Target: Putative RNA-binding enzyme component (the sequence may be one domain of it)

Target sequence: MSDSFFFNLSEEHLAFSDVVMRMKDFIQKDPRSVYVLSIGTDSQVNQNVTRFMTAIHLHRIGKGAWGCLTQQVLNRPVQSLREKISLETAFSQKVCADILEGPLTELMDLLLPFAEEGADLRFEVHLDIGKKGSTKELIQEMTGMITAMGIEAKIKPDSYAAFCYANRYTK

Starting minibinder, 81 residues, the first "current lead": NEEEDKKPATEEQLQELDDLILQTLALDPDFEGEIIKHGKEFVKKGGTKAAYRTFRLILKKLLAKAIVAAEKKMQADENNQ

In silico complex, binder last:
Amino acid sequence: MSDSFFFNLSEEHLAFSDVVMRMKDFIQKDPRSVYVLSIGTDSQVNQNVTRFMTAIHLHRIGKGAWGCLTQQVLNRPVQSLREKISLETAFSQKVCADILEGPLTELMDLLLPFAEEGADLRFEVHLDIGKKGSTKELIQEMTGMITAMGIEAKIKPDSYAAFCYANRYTK
Amino acid sequence: NEEEDKKPATEEQLQELDDLILQTLALDPDFEGEIIKHGKEFVKKGGTKAAYRTFRLILKKLLAKAIVAAEKKMQADENNQ
């Protein structure tokens, strides 16, 4: 899959397979909970580079979270808001595709024996797009790219967890 | 609450199941057999709120598989162009 490495405050140089194992470990500690897995990308532009940070965030409702990030660097500033949002969406789509290929069902399998007790998993993509800050056409285009994959897309103000996590590392 | 769990699934919960079924079949109709099998189990368990949660998670899993299957089919069709 990708040669990119993931990291968080505790660990560096996580391959994607390590990320999947950490998510499984997190769920296995409390498989009777409701989980929200969210993917989001945020970016910071300066004079010479654009830094994209993609977050994988696994929230155990009411009981904390686990997360990690991967970085992509464009060696120039993005030329427009449209380019910025399109690249953010594309980086999120790549991670979503990797999770869909097998890991998502593996995580659901851990919860399935406890589903009658309330265990559940939601899978979301959070886009850094605000209704007041973007045109209706751009919002429809970007959410359409995600929903064409069969995944729920959230925009501001509903896109908070992955966006907030990624944002802390782009500044 | 164990007593609430034995009550029938609400109309809203049943609509959610229908929506997941329709989304899954729209992506890959080959999942119909599995959906019918688990739907029969849901009914056999009394169509309760507890049974609804199991069926819902099963349907989410089938939907994830249907997404992957649909994407692979589109890639195969594109390669045949």

Every structure and every binding outcome described here was computed by a model; none was measured in a laboratory.

### Mutant 1: L22→N

The swap L22→N, in helix 2 of the binder, was tested against the starting design. Predicted affinity increased, and N22 was carried forward. Neither the old leucine nor the new asparagine made a steady contact with the target, so the interface does not explain the gain. If this position faces water, a polar side chain may simply suit it better than a greasy one, but that is an inference about the binder alone.

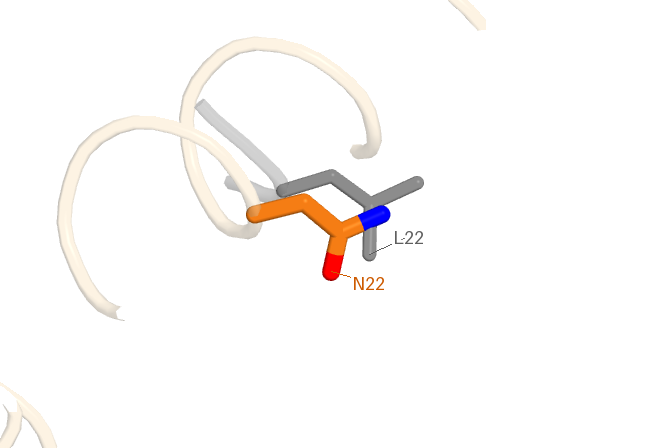
Close-up of L22→N, with the old side chain in gray and the new one in orange; no target residue, which would be blue, lies close enough to be drawn. In every panel, a dashed line is a polar contact in that particular model; the discussion ignores those that don't recur across predictions.

### Mutant 2: A50→R + K60→H

Two swaps in binder helix 4 were made together, A50→R and K60→H. Predicted affinity decreased, and the current lead was kept. In the lead, A50 packed on the target's E116, and R50 still did. K60 had packed on M108, formed a salt bridge with D120 and hydrogen-bonded to the backbone of L121; H60 kept only the packing on M108. The binder's R56 also came near the target's R122, a like charge, and K65 lost its packing on T105. The lost polar contacts at position 60 probably contributed, though the pair does not separate the two swaps.

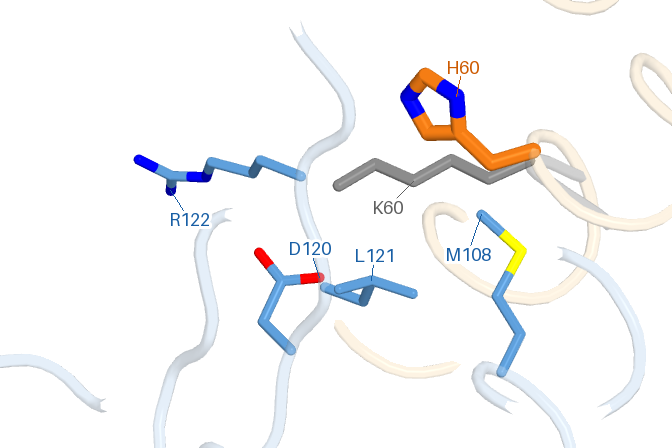
Close-up of K60→H, with target residues M108, D120, L121 and R122.

### Mutant 3: R56→K

Here a single swap, R56→K, replaced one positively charged side chain of helix 4 with another. Predicted affinity was essentially unchanged, so the current lead kept its arginine. R56 had formed a salt bridge with the target's D120, and K56 formed the same one. The likely reason for the tie is that both side chains bring a positive charge to an acidic partner.

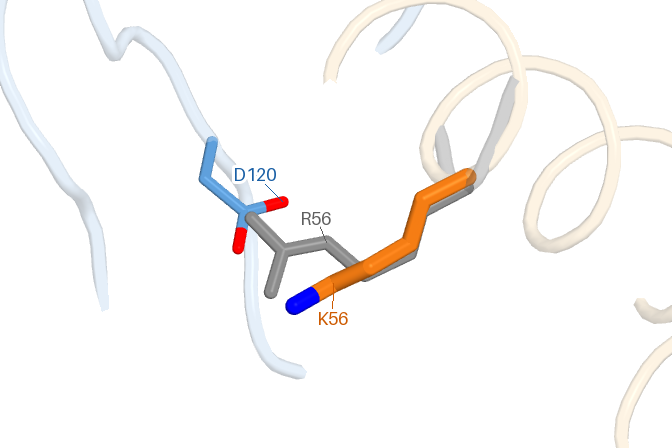
Close-up of R56→K beside target residue D120.

### Mutant 4: L63→E + M74→A

The next pair, L63→E and M74→A, also fell in helix 4. Predicted affinity increased, and both swaps entered the current lead. L63 had touched the target's G150 only lightly, and E63 made no steady contact; position 74 had none before or after. Elsewhere, the binder's K61 gained packing on L112 while I67 lost its packing on L100. These small exchanges do not account for the gain, and nothing here shows which swap produced it.

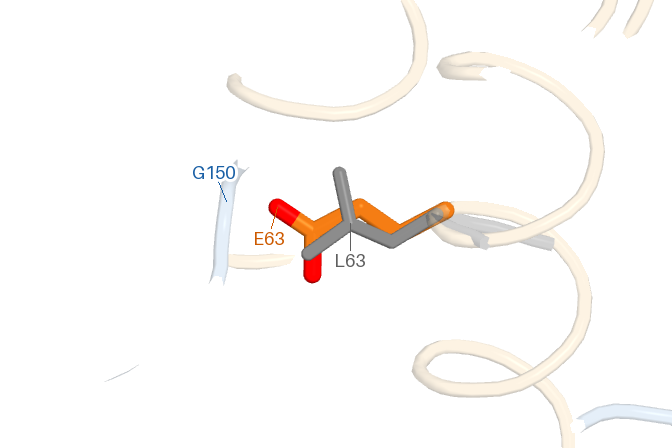
Close-up of L63→E near target residue G150.

### Mutant 5: E63→K

Position 63 was changed again, this time by E63→K, which reversed the charge of the side chain. Predicted affinity increased once more, and K63 was carried forward. Where E63 had no steady contact, K63 packed on the target's G150 and hydrogen-bonded to its backbone. The binder's I67 regained its packing on L100, while K61 gave up its packing on L112. The new contacts at G150 are the likeliest source of the gain: lysine is long and can hydrogen-bond to a backbone.

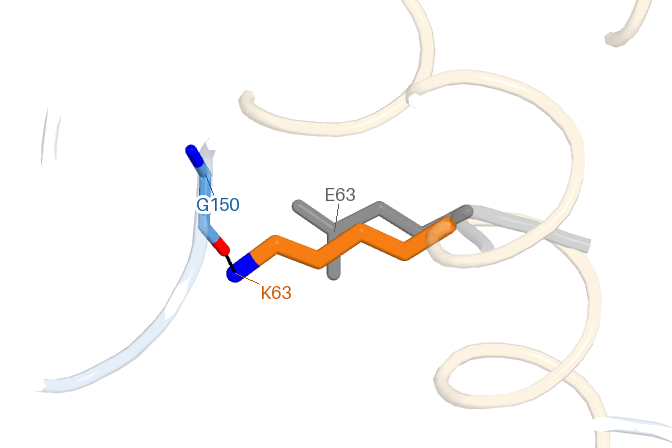
Close-up of E63→K at target residue G150.

### Mutant 6: A50→V + K61→V

In this mutant A50→V and K61→V put two valines into helix 4. Predicted affinity decreased by a large margin, and the current lead stayed in place. A50 had packed on the target's E116; K61 had packed on T105 and M108 and formed a salt bridge with D109. The model could not place the mutant with confidence, so its new contacts cannot be read. Valine carries no charge and cannot replace the salt bridge to D109, which may be part of the loss, but the share of each swap is unknown.

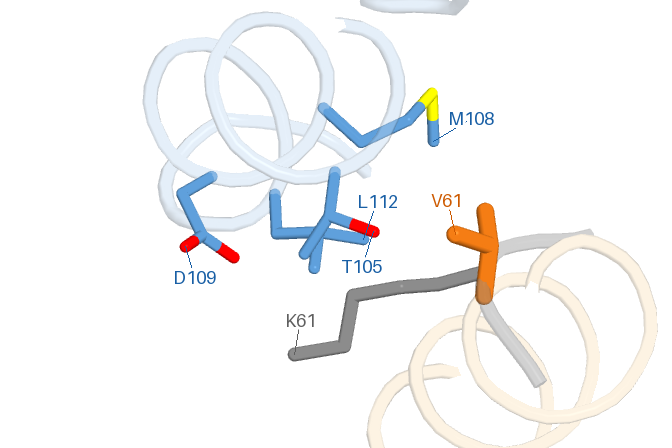
Close-up of K61→V, with target residues T105, M108, D109 and L112.

### Mutant 7: I67→Q

A single swap, I67→Q, replaced a greasy side chain of helix 4 with a polar one. Predicted affinity showed a large decrease, and I67 was retained in the current lead. The isoleucine had packed on the target's L100, M149, G150 and I151; Q67 held no steady contact. The binder also shifted on the target, losing the salt bridge from K45 to E116, the hydrogen bond from R53 to the backbone of A115 and the packing of V68 on L100. A polar side chain is probably a poor match for this mostly hydrophobic patch.

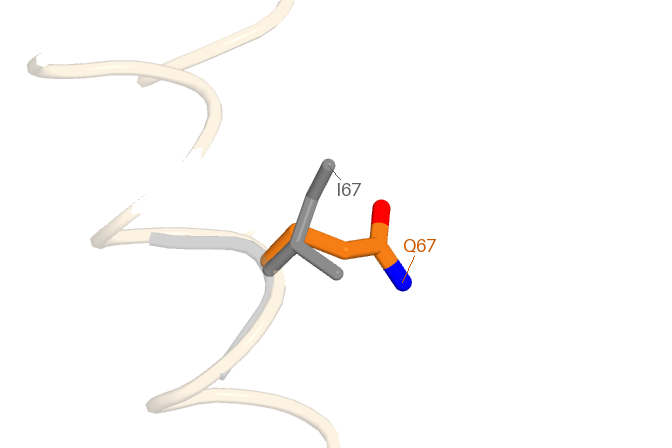
Close-up of I67→Q, with the old binder laid onto the new pose; no target residue is close enough to be drawn.

### Mutant 8: T54→L

T54→L was tested alone, in the middle of the binding helix. It brought a large decrease in predicted affinity, leaving the current lead as it was. T54 had made only light contact with the target's L112, A115 and E116, and the model offered no trustworthy placement for the leucine version. Leucine is bulkier than threonine and lacks its hydroxyl group, but such slight contacts do not show which difference mattered, if either did.

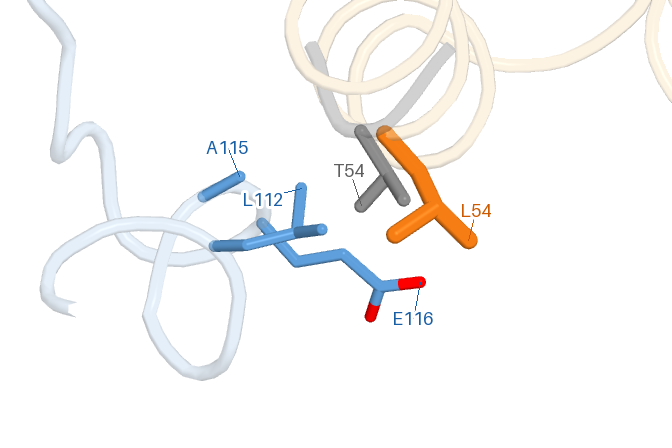
Close-up of T54→L, laid onto the pose of the current lead, with target residues L112, A115 and E116.

### Mutant 9: R56→Q

The swap R56→Q kept a polar side chain at position 56 but removed its charge. The outcome was a large decrease in predicted affinity, and the current lead kept R56. The arginine had formed a salt bridge with the target's D120. Glutamine is neutral and cannot form one, which is the probable reason for the loss, especially as lysine had served as well as arginine here. No reliable pose came out for the mutant, so any contacts of Q56 remain unknown.

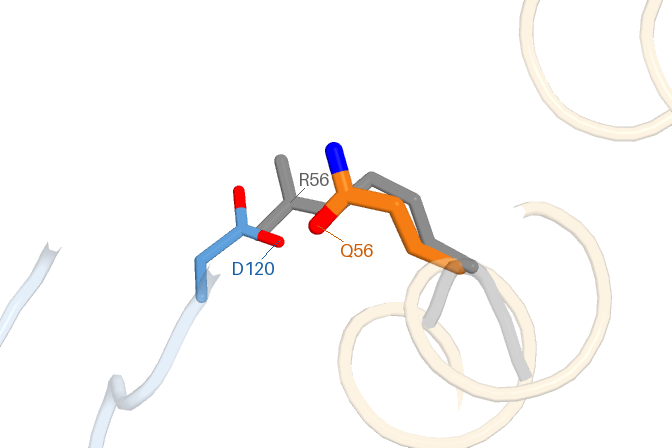
Close-up of R56→Q, laid onto the pose of the current lead, with target residue D120.

### Mutant 10: T54→V

Position 54 was tried again with T54→V, a swap that nearly preserves size. Predicted affinity decreased, again by a large margin, and T54 stayed in the current lead. The threonine's light contacts were with the target's L112, A115 and E116, and the model was not sure where the valine version would sit. Since valine is close to threonine in size, bulk alone is unlikely to explain the losses at this position. The missing hydroxyl is one possibility, though no hydrogen bond from T54 to the target was seen.

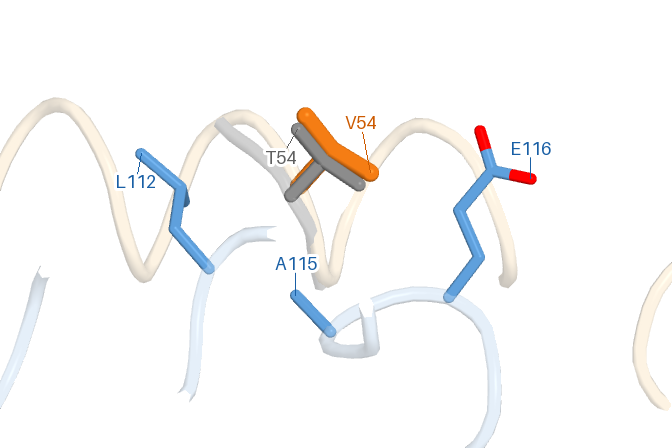
Close-up of T54→V, laid onto the pose of the current lead, with target residues L112, A115 and E116.

### Mutant 11: K61→Y + V68→I

Two contact positions of helix 4 were changed at once, K61→Y and V68→I. Predicted affinity fell by a large margin, and neither swap was kept. In the current lead, K61 packed on the target's T105 and M108 and formed a salt bridge with D109, while V68 packed on L100 and E101. In the mutant the binder took up a different pose: Y61 packed on M108 and L112 and hydrogen-bonded to D120, and I68 packed on L112 and E116. Tyrosine cannot supply the charge that had paired with D109, a plausible part of the loss, but the two swaps were not separated.

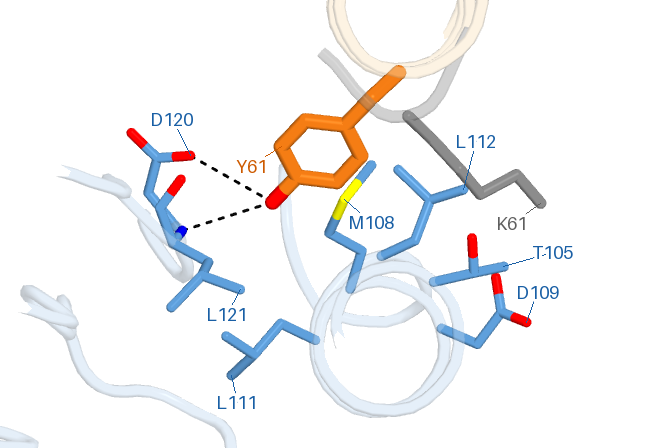
Close-up of K61→Y, with target residues T105, M108, D109, L111, L112, D120 and L121.

### Mutant 12: I67→R

I67→R placed a long, charged side chain where the isoleucine had been. Predicted affinity decreased, though by less than with glutamine at the same position, and the current lead kept I67. The isoleucine had packed on the target's L100, M149, G150 and I151; R67 kept L100 and M149 but lost the other two. K61 gained packing on D109, and V68 lost its packing on L100. Arginine's charge probably suits this greasy patch poorly, even though its long chain could still cover part of it.

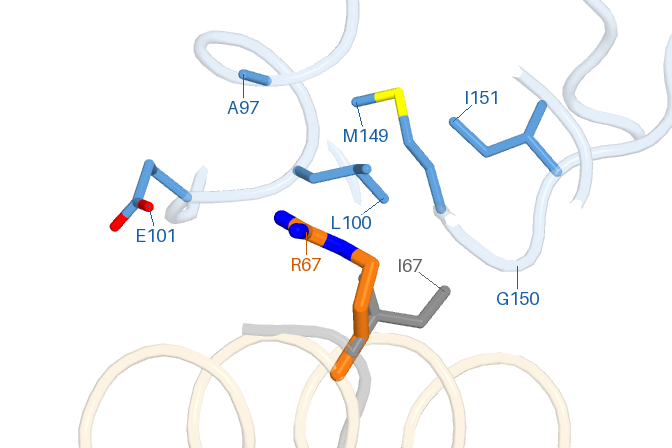
Close-up of I67→R, with target residues A97, L100, E101, M149, G150 and I151.

### Mutant 13: R56→T + K60→R

This mutant joined R56→T with K60→R, two positions that both paired with the target's D120. There was a large decrease in predicted affinity, and the current lead was unchanged. T56 made no steady contact, so the salt bridge from R56 was gone. R60 kept what K60 had, namely packing on M108, a salt bridge with D120 and a hydrogen bond to the backbone of L121, but it also sat close to R122, a like charge. New packing of K45 on E116 and of R53 on G118 did not make up the difference. The missing charge at position 56 is the likelier cause, though K60→R may have added to it.

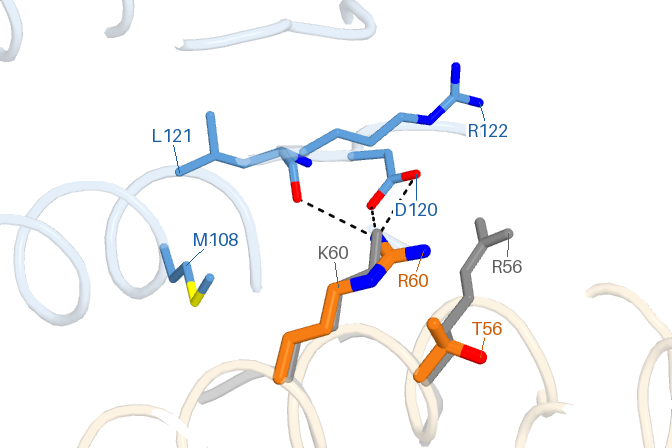
Close-up of R56→T and K60→R, with target residues M108, D120, L121 and R122.

### Mutant 14: A50→N + T54→N

Asparagine was introduced at two neighboring sites on helix 4 by A50→N and T54→N. Predicted affinity decreased by a large margin, and the current lead remained. A50 had packed on the target's E116, and T54 had lightly touched L112, A115 and E116. No dependable pose was obtained for the double mutant, so the contacts cannot say why it failed or which asparagine was responsible.

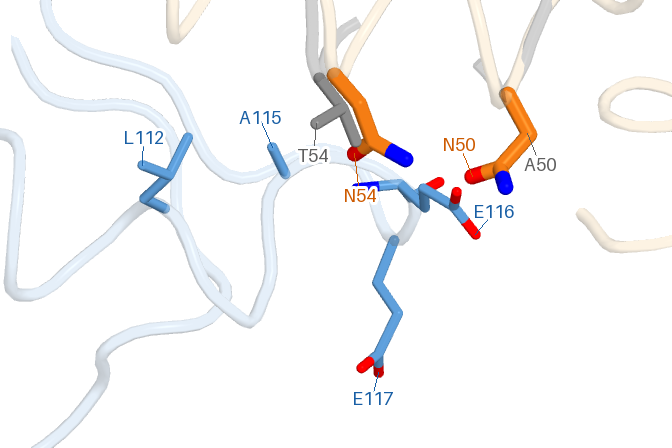
Close-up of A50→N and T54→N, laid onto the pose of the current lead, with target residues L112, A115, E116 and E117.

### Mutant 15: A50→Y

A50→Y tested a large aromatic side chain by itself at position 50. A large decrease in predicted affinity followed, and the current lead kept its alanine. A50 had packed on the target's E116; the tyrosine version had no pose the model could support. Tyrosine is far bigger than alanine, and crowding against the target is a reasonable guess. It is only a guess, because R50 had still packed on E116 in the earlier pair with H60.

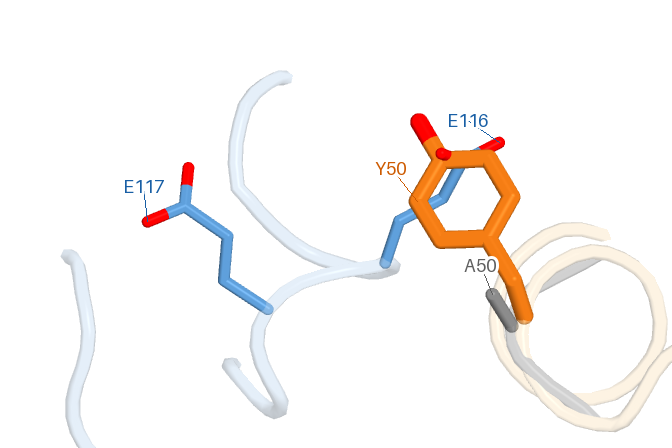
Close-up of A50→Y, laid onto the pose of the current lead, with target residues E116 and E117.

### Mutant 16: T54→L + R56→L

Two leucines entered helix 4 together through T54→L and R56→L. Predicted affinity again showed a large decrease, and neither swap was adopted. T54 had made light contacts with the target's L112, A115 and E116, and R56 had held its salt bridge with D120. Leucine is uncharged and cannot keep that bridge, a likely contributor. T54→L had already been costly alone, however, and the mutant's own placement was too uncertain to read.

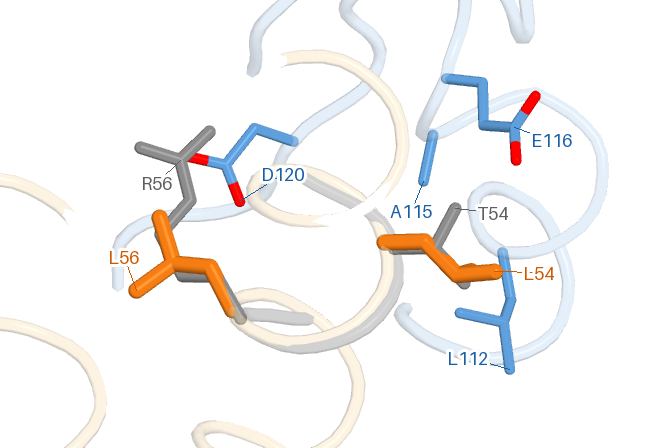
Close-up of T54→L and R56→L, laid onto the pose of the current lead, with target residues L112, A115, E116 and D120.

### The final design

The best design overall was the one completed by E63→K. It differs from the start by N22, K63 and A74, and its predicted affinity showed a large increase over the starting design.

Final sequence: NEEEDKKPATEEQLQELDDLINQTLALDPDFEGEIIKHGKEFVKKGGTKAAYRTFRLILKKLKAKAIVAAEKKAQADENNQ

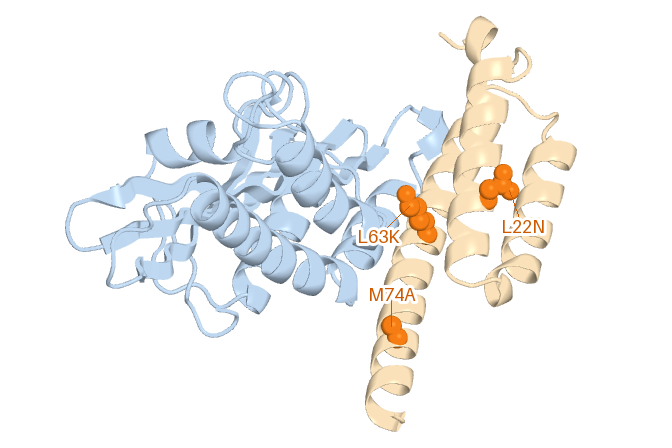
The whole final complex, with the target in pale blue, the binder in pale orange and the side chains that differ from the start as orange spheres.

### What this target wants from a binder

The predictions favor one helix, helix 4, that matches both acidic and greasy parts of the target. Position 56 needs a positive charge facing D120: arginine and lysine were equivalent, while glutamine alone, and threonine or leucine in pairs, went with large losses. Position 67 needs a hydrophobic side chain against L100, M149, G150 and I151; glutamine and arginine both cost affinity. Position 63 favored lysine, which reached G150, over glutamate.

Threonine is best kept at position 54, since leucine and valine each failed alone, for reasons the contacts leave open. Alanine is the safest choice at position 50. Tyrosine failed there alone, while arginine, valine and asparagine were tried only in losing pairs. Lysine is also the cautious choice at positions 60 and 61, where it meets D120 and D109, but every swap at those sites came with another.

K45 and K72, paired with E116 and E101, and L57 and I58, packed on the greasy surface around L112, completed the predicted interface but were never varied. The things to avoid are losing the charge opposite D120, putting polar or charged groups into the patch around L100 and M149, and placing a large aromatic at position 50.